Q: The target is the Stage 0 sporulation protein A homolog from Eubacteriales, possibly a single domain of it.

Target sequence: MLTWLSENTSIKEVSVIKNPDSFLERVERERPEIMFIRLGNSDIPGLNIGRMVKAMDQDVSIVFVSSERDLALDAYEVGAYGYLLCPLDRNKFNSLINRIIA

Starting minibinder: SKVIFVNFMINAIYIKKKIKKGELSKEVIKKVVKEIKEEPEDQVDTVLVIVEELKNHKDFAKFLVEELKDVLEKYGKKEDIEKIEKILKN

Folding the sequences together gives this model.
Amino acid sequence: MLTWLSENTSIKEVSVIKNPDSFLERVERERPEIMFIRLGNSDIPGLNIGRMVKAMDQDVSIVFVSSERDLALDAYEVGAYGYLLCPLDRNKFNSLINRIIA
Amino acid sequence: SKVIFVNFMINAIYIKKKIKKGELSKEVIKKVVKEIKEEPEDQVDTVLVIVEELKNHKDFAKFLVEELKDVLEKYGKKEDIEKIEKILKN
């Protein structure tokens, strides 16, 4: 995923957030066009992260990344632009990015 | 365009939860290994955190590291590998 983003000349900056501390302040300051949010089996539900971001900035295109299909309907209810299943497909990934940027 | 990737090390959080509940098992480790192998880029830091969480469960830590040997060789920094080895030997 990160390699494919680096190969896209329309992507000027990629940052990774691994720590929830000050997460919303960082998103508000950086104003990204696209956010990828990894979902998984944890106490920090990525869907709630998506809701918080959408409440702050409705124009951010949120794409969830997951190994499982079980949360796909809930992702639509968040207003996600997309939901990508792992293992990621390069063509599907690039097509999704290019549609968002276009 | 600016892109943010949010990855709160969910596999490390999952392992920490399983330890706290006394539910750690080989199958729990295999699930985490599978998820890391599907998108191994930018997950060496997560592996290091998991190994630290497993410091009192060294058989599970060794199993994890062996299953992720190729990931660690391809994406691991020398400093991270040395930290992992130190934890496994103590």

A: All structures and binding outcomes here are predictions, not measurements.

Q: What does p.Lys2Arg + p.Glu39Tyr do to the binder?

A: The variant is a poorer predicted binder than the start. Binder Lys2, in the first strand, lies against target Glu13 and Pro32, while loop residue Glu39 touches target Leu88. Arginine keeps the charge and tyrosine adds an aromatic ring, but with no reliable pose, neither can be singled out.

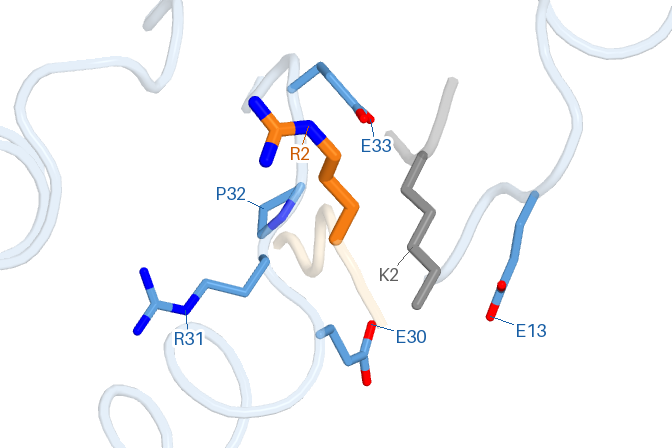
Overlaid on the earlier pose, p.Lys2Arg is shown with the old side chain gray, the new one orange, and target residues including Glu13 and Pro32 blue. Each close-up shows one of several predicted models, with close polar atoms joined by dashes; the text follows the consensus of the predictions, so the two can differ.

Q: And p.Ile4Thr + p.Val6Phe?

A: The pair is predicted to be deleterious. Binder Ile4 rests on a largely hydrophobic target patch including Ile17, Val27 and Met35, and Val6 meets target Phe23 and Ile37. Threonine adds polarity and phenylalanine bulk. Either might spoil the fit, though the variant's placement is uncertain.

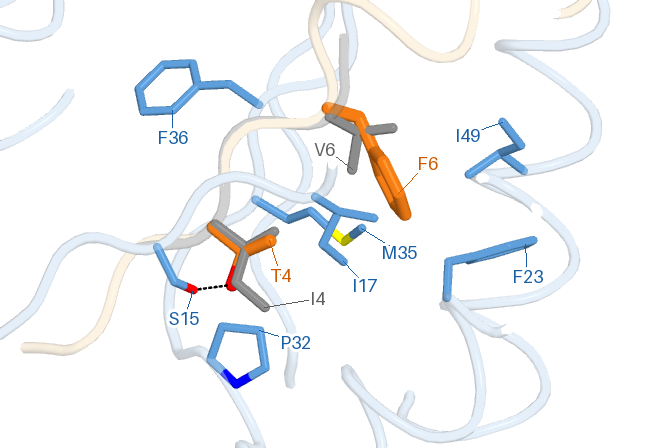
Here p.Ile4Thr + p.Val6Phe appears with target Ile17, Phe23 and Met35.

Q: How does p.Asn7Trp fare?

A: It gives a poorer predicted binder, with no dependable pose. Binder Asn7, just past the strand, forms a backbone hydrogen bond with target Ile17. A large ring may be hard to accommodate while keeping that bond.

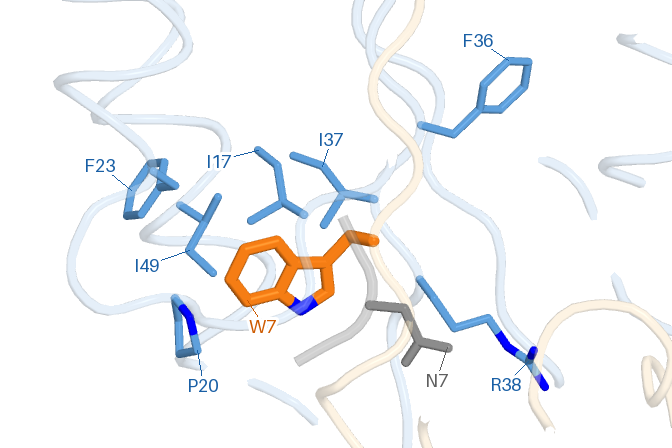
The replacement p.Asn7Trp is drawn with target Ile17, Phe36 and Arg38.

Q: What about p.Lys31Leu + p.Glu39Gln?

A: Together they are predicted to be deleterious. Binder Lys31, in the second helix, only grazes target Asn41, and Glu39 contacts target Leu88. Both replacements remove a charge, but the complex is too uncertain to explain the loss.

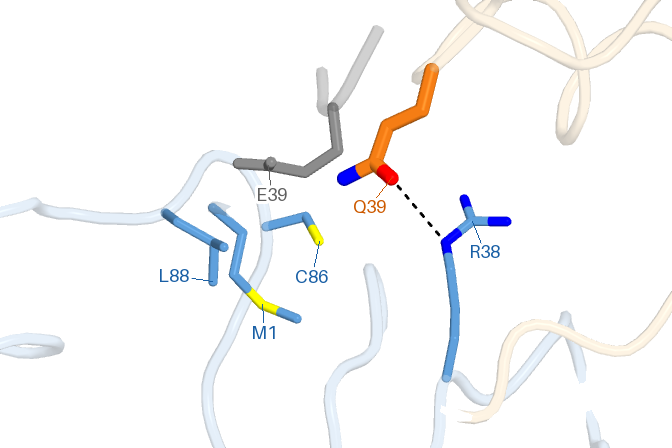
This view shows p.Glu39Gln with target Cys86 and Leu88.

Q: What comes of p.Phe5Arg + p.Val6Ala?

A: The result is a poorer predicted binder. Binder Phe5 sits against target Met1, Val16, Phe36 and Arg38. Arginine would bring positive charge near Arg38, while alanine offers target Phe23 and Ile37 less surface than Val6 does. Both are plausible costs, but no trustworthy pose emerges.

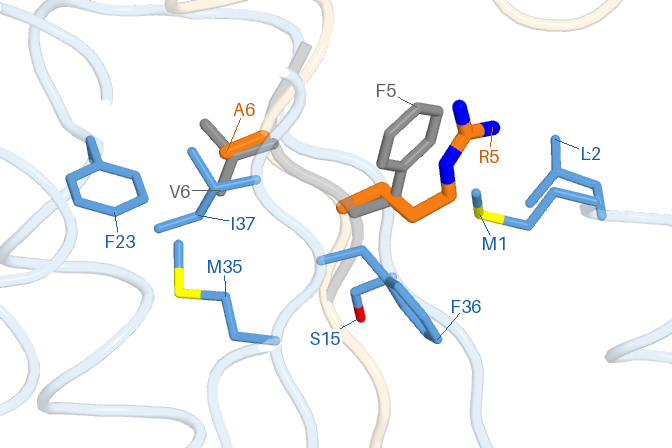
The pair p.Phe5Arg + p.Val6Ala is pictured with target Met1, Phe23 and Phe36.

Q: What is the effect of p.Val3Gln?

A: It is predicted to be deleterious. Binder Val3 nestles against target Ile11, Ile34 and Phe36, and its backbone pairs with target Glu13 and Ser15. The new arrangement is unresolved, but a longer, polar side chain probably suits these oily neighbors less.

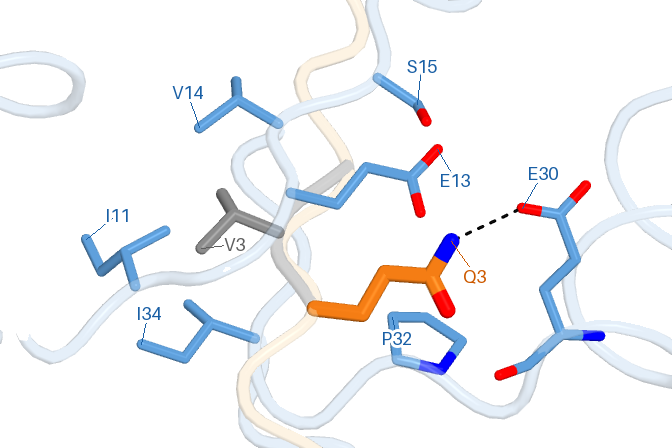
Target Ile11, Glu13 and Ile34 accompany p.Val3Gln.

Q: And p.Ser1Val + p.Val6Trp?

A: This variant is a poorer predicted binder and cannot be placed with confidence. Binder Ser1 uses its backbone to bond with target Ser10, Lys12 and Glu13, which valine could also do. Tryptophan may crowd target Phe23 and Ile37, though the effects cannot be separated.

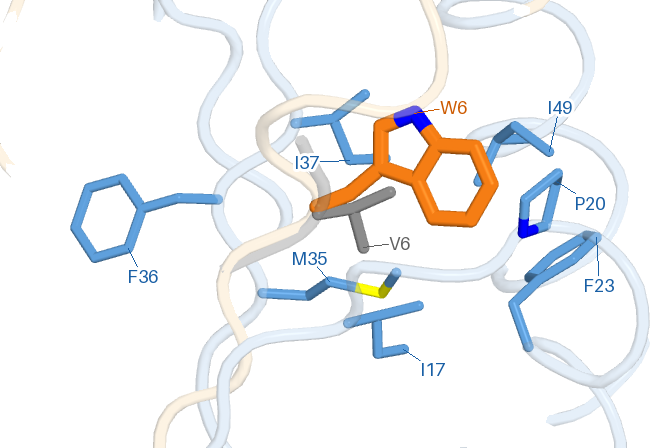
Shown here is p.Val6Trp with target Phe23, Met35 and Ile37.

Q: What happens with p.Asn7Gln?

A: The prediction is that it is deleterious. Glutamine keeps the amide of binder Asn7 and adds one carbon, yet the pose becomes unreliable. The original backbone bond to target Ile17 does not explain this; perhaps the loop prefers asparagine's geometry.

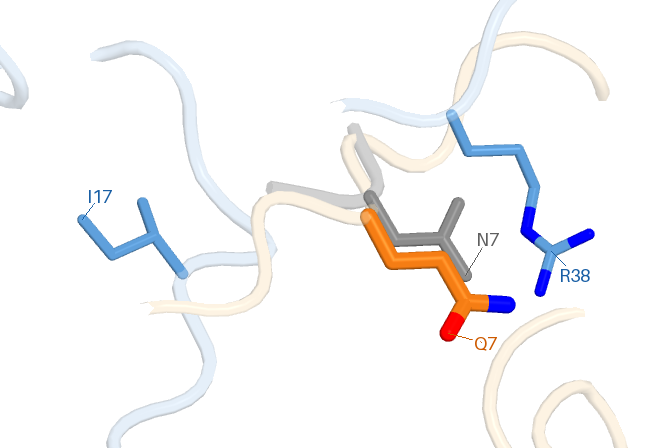
The close-up shows p.Asn7Gln with target Ile17 and Arg38.

Q: How about p.Phe8Ile?

A: That makes a poorer predicted binder. The ring of binder loop residue Phe8 spreads across target Ile17, Pro20, Phe23, Ile44 and Ile49, among others. Isoleucine's position is uncertain, but it probably cannot cover the same surface despite being hydrophobic.

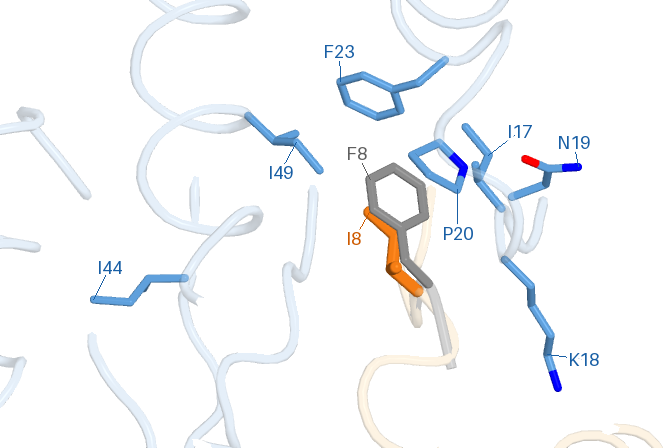
The replacement p.Phe8Ile appears among target Ile17, Pro20, Phe23 and Ile49.

Q: What does p.Met9Trp do?

A: It is predicted to be deleterious. Binder Met9, in the same loop, leans on target Lys18. A rigid ring might follow that side chain less easily than flexible methionine, although there is no firm pose to check.

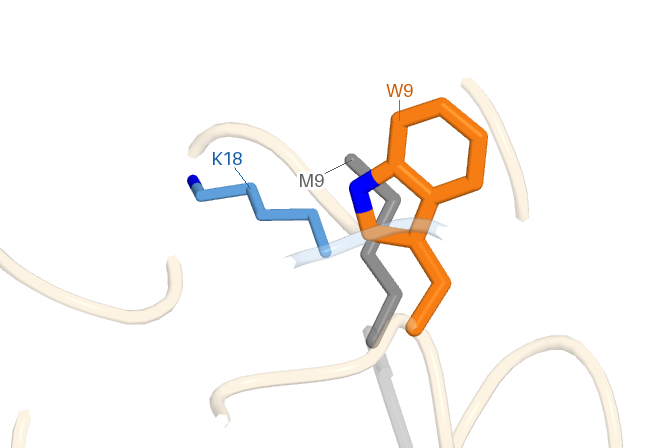
Target Lys18 is drawn with p.Met9Trp.

Q: And p.Ile4Ala + p.Val6Asp?

A: The combination is a poorer predicted binder, without a credible pose. Alanine shortens the binder side chain facing target Val27 and Met35, and aspartate puts a charge where Val6 meets target Phe23 and Ile37. Either could undermine hydrophobic packing.

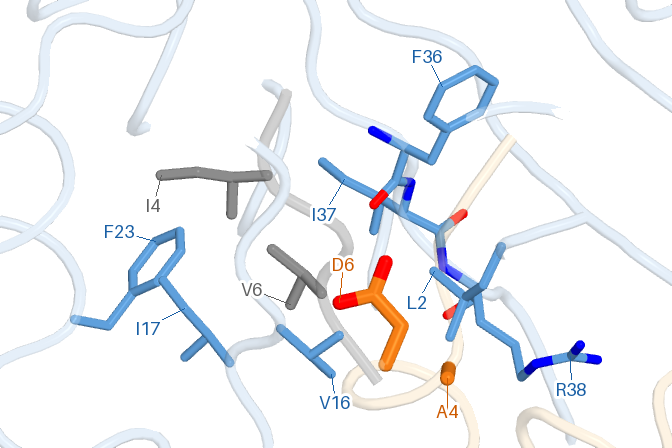
Laid onto the earlier pose, p.Ile4Ala + p.Val6Asp is shown with target Ile17, Phe23 and Ile37.

Q: What about p.Ile4Gly?

A: This replacement is predicted to be deleterious, and the start remains the running best. Glycine removes the binder side chain that meets target Ile17, Val27, Pro32 and Met35. Its flexibility may also loosen backbone pairing with target Ile34 and Phe36, though the modelled complex is unreliable.

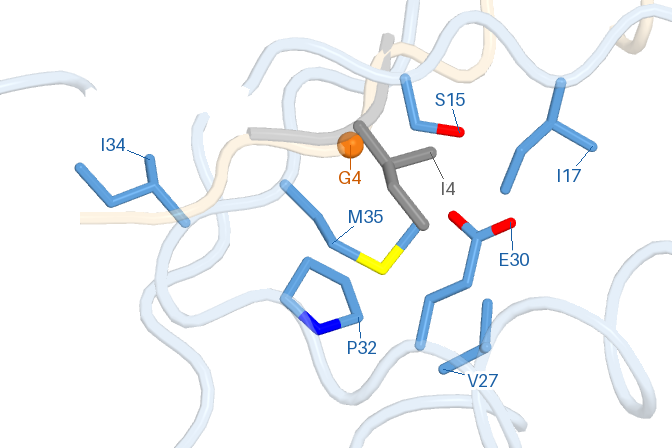
Here p.Ile4Gly is seen with target Ile17, Val27, Pro32 and Met35.

Q: How does p.Val6Leu + p.Glu52Lys fare?

A: The variant is a better predicted binder and becomes the running best. Binder Leu6 keeps valine's backbone bonds and its contacts with target Phe23 and Ile37, and also reaches target Ile17 and Met35. Binder Val3 gains contact with target Val14, and Asn7 a hydrogen bond to target Arg38.

Binder position 52, in the third helix, has no lasting target contact before or after. Fuller packing by leucine is a plausible cause, but neither replacement is tested alone.

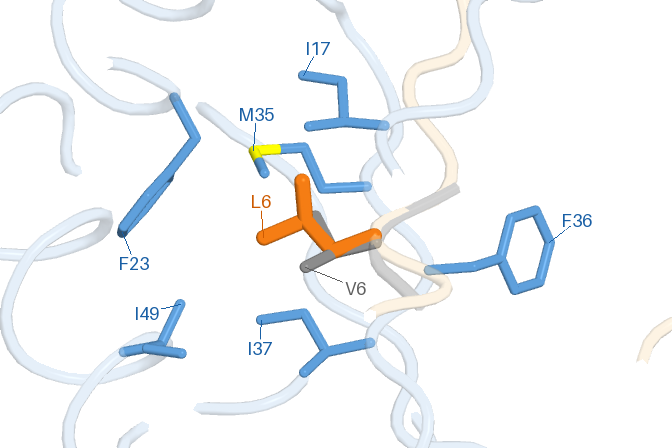
This view shows p.Val6Leu with target Ile17, Phe23, Met35 and Ile37.

Q: With both carried forward, what does p.Gln43Glu do?

A: It is predicted to be strongly beneficial and joins the running best. Binder Gln43, in the third helix, simply rests against target Arg38; the similarly sized but negative Glu43 forms a salt bridge with it. Binder Glu35 also gains a bridge to that arginine, and Glu38 reaches target Cys86. Binder Asn7 and Asp42 give up their bonds to Arg38, so the gain probably reflects better charge pairing around it.

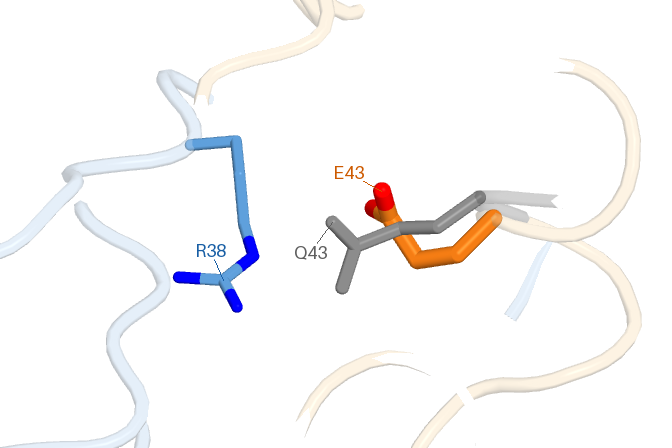
The replacement p.Gln43Glu is drawn with target Arg38.

Q: And p.Ile4Tyr?

A: It yields a poorer predicted binder than the running best. Binder Tyr4 keeps isoleucine's contacts, touches target Ser15 and hydrogen-bonds to target Arg26 and Glu30. However, binder Val3 loses contact with target Val14, and Phe5 with target Arg38. The larger ring may shift the strand at its neighbors' expense.

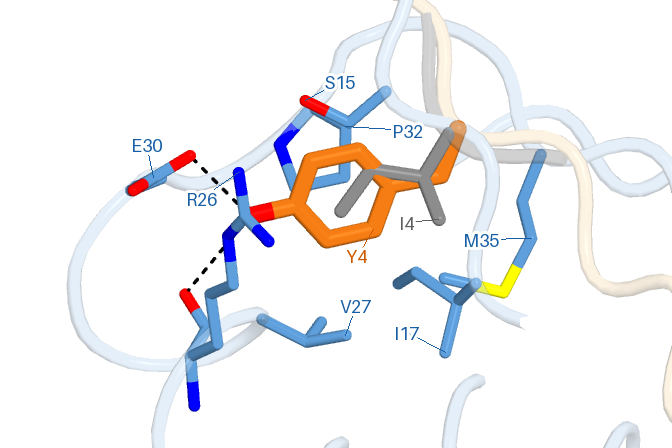
Target Ser15, Arg26 and Glu30 appear with p.Ile4Tyr.

Q: What comes of p.Ile10Ala + p.Glu35Asp?

A: This is a much poorer predicted binder. Binder Ile10, in the first helix, covers target Arg38, Leu39 and Gly40, whereas alanine only skims that area. In the second helix, the shorter Asp35 hydrogen-bonds to target Ser67 but lacks glutamate's salt bridge to target Arg38. New contacts with target Asn41 evidently do not compensate. Both replacements withdraw from Arg38, and either could drive the loss.

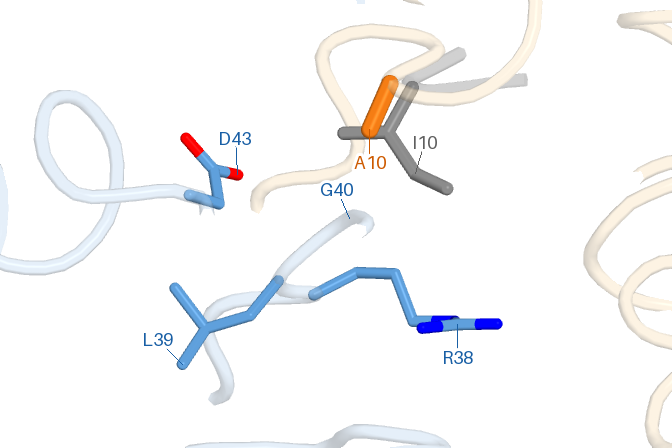
Shown here is p.Ile10Ala with target Arg38, Leu39 and Gly40.

Q: What about p.Asn7Tyr?

A: It is predicted to be strongly deleterious. Binder Tyr7 lies against target Met1 and Arg38, but the backbone bond to target Ile17 disappears. Binder Val3, Phe5 and Leu6 lose contact with target Val14, Arg38 and Phe23, respectively, suggesting a disturbed strand. Along with tryptophan and glutamine, this hints that the position tolerates little beyond asparagine's size.

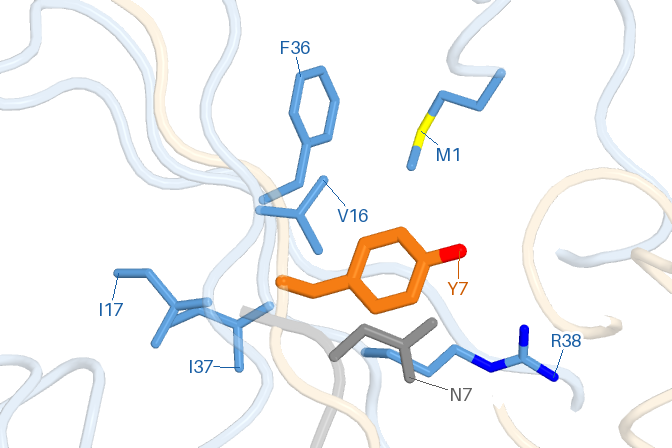
The close-up shows p.Asn7Tyr with target Met1, Ile17 and Arg38.

Q: Which design is best overall?

A: The one carrying p.Val6Leu + p.Gln43Glu + p.Glu52Lys. It is a far better predicted binder than the start, with a confidently modelled interface.

Final sequence: SKVIFLNFMINAIYIKKKIKKGELSKEVIKKVVKEIKEEPEDEVDTVLVIVKELKNHKDFAKFLVEELKDVLEKYGKKEDIEKIEKILKN

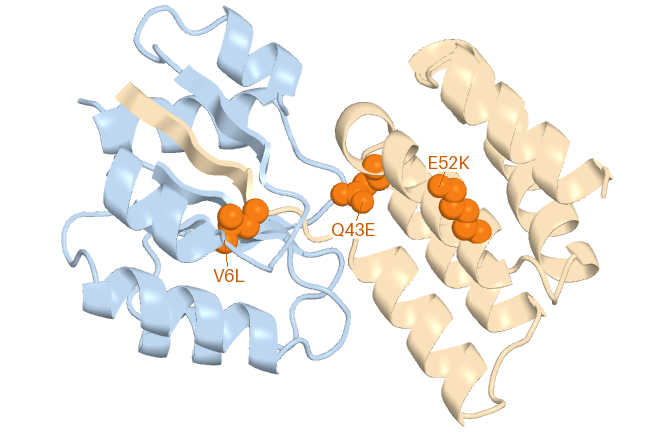
The whole final complex shows the target in pale blue, the binder in pale orange, and side chains differing from the start as orange spheres.

Q: What does this target want from a binder?

A: The predictions favor a binder strand that pairs on one side with target Glu13, Ser15 and Ile17, and on the other with target Ile34, Phe36 and Arg38. Its side chains are best kept hydrophobic and closely fitted: Val3, Ile4, Phe5 and Leu6, followed by compact Asn7, aromatic Phe8 and flexible Met9.

Beyond the strand, they favor negative charge at target Arg38, most clearly from binder Glu43. Binder Glu35 and Ile10 also look worth keeping, though their evidence is joint.

The changes to avoid are adding polarity at binder position 3, shrinking or greatly enlarging position 4, lengthening position 7, removing the ring at 8 and putting tryptophan at 9. Very small, charged or aromatic residues at position 6 are also suspect, although each is tested only alongside another replacement.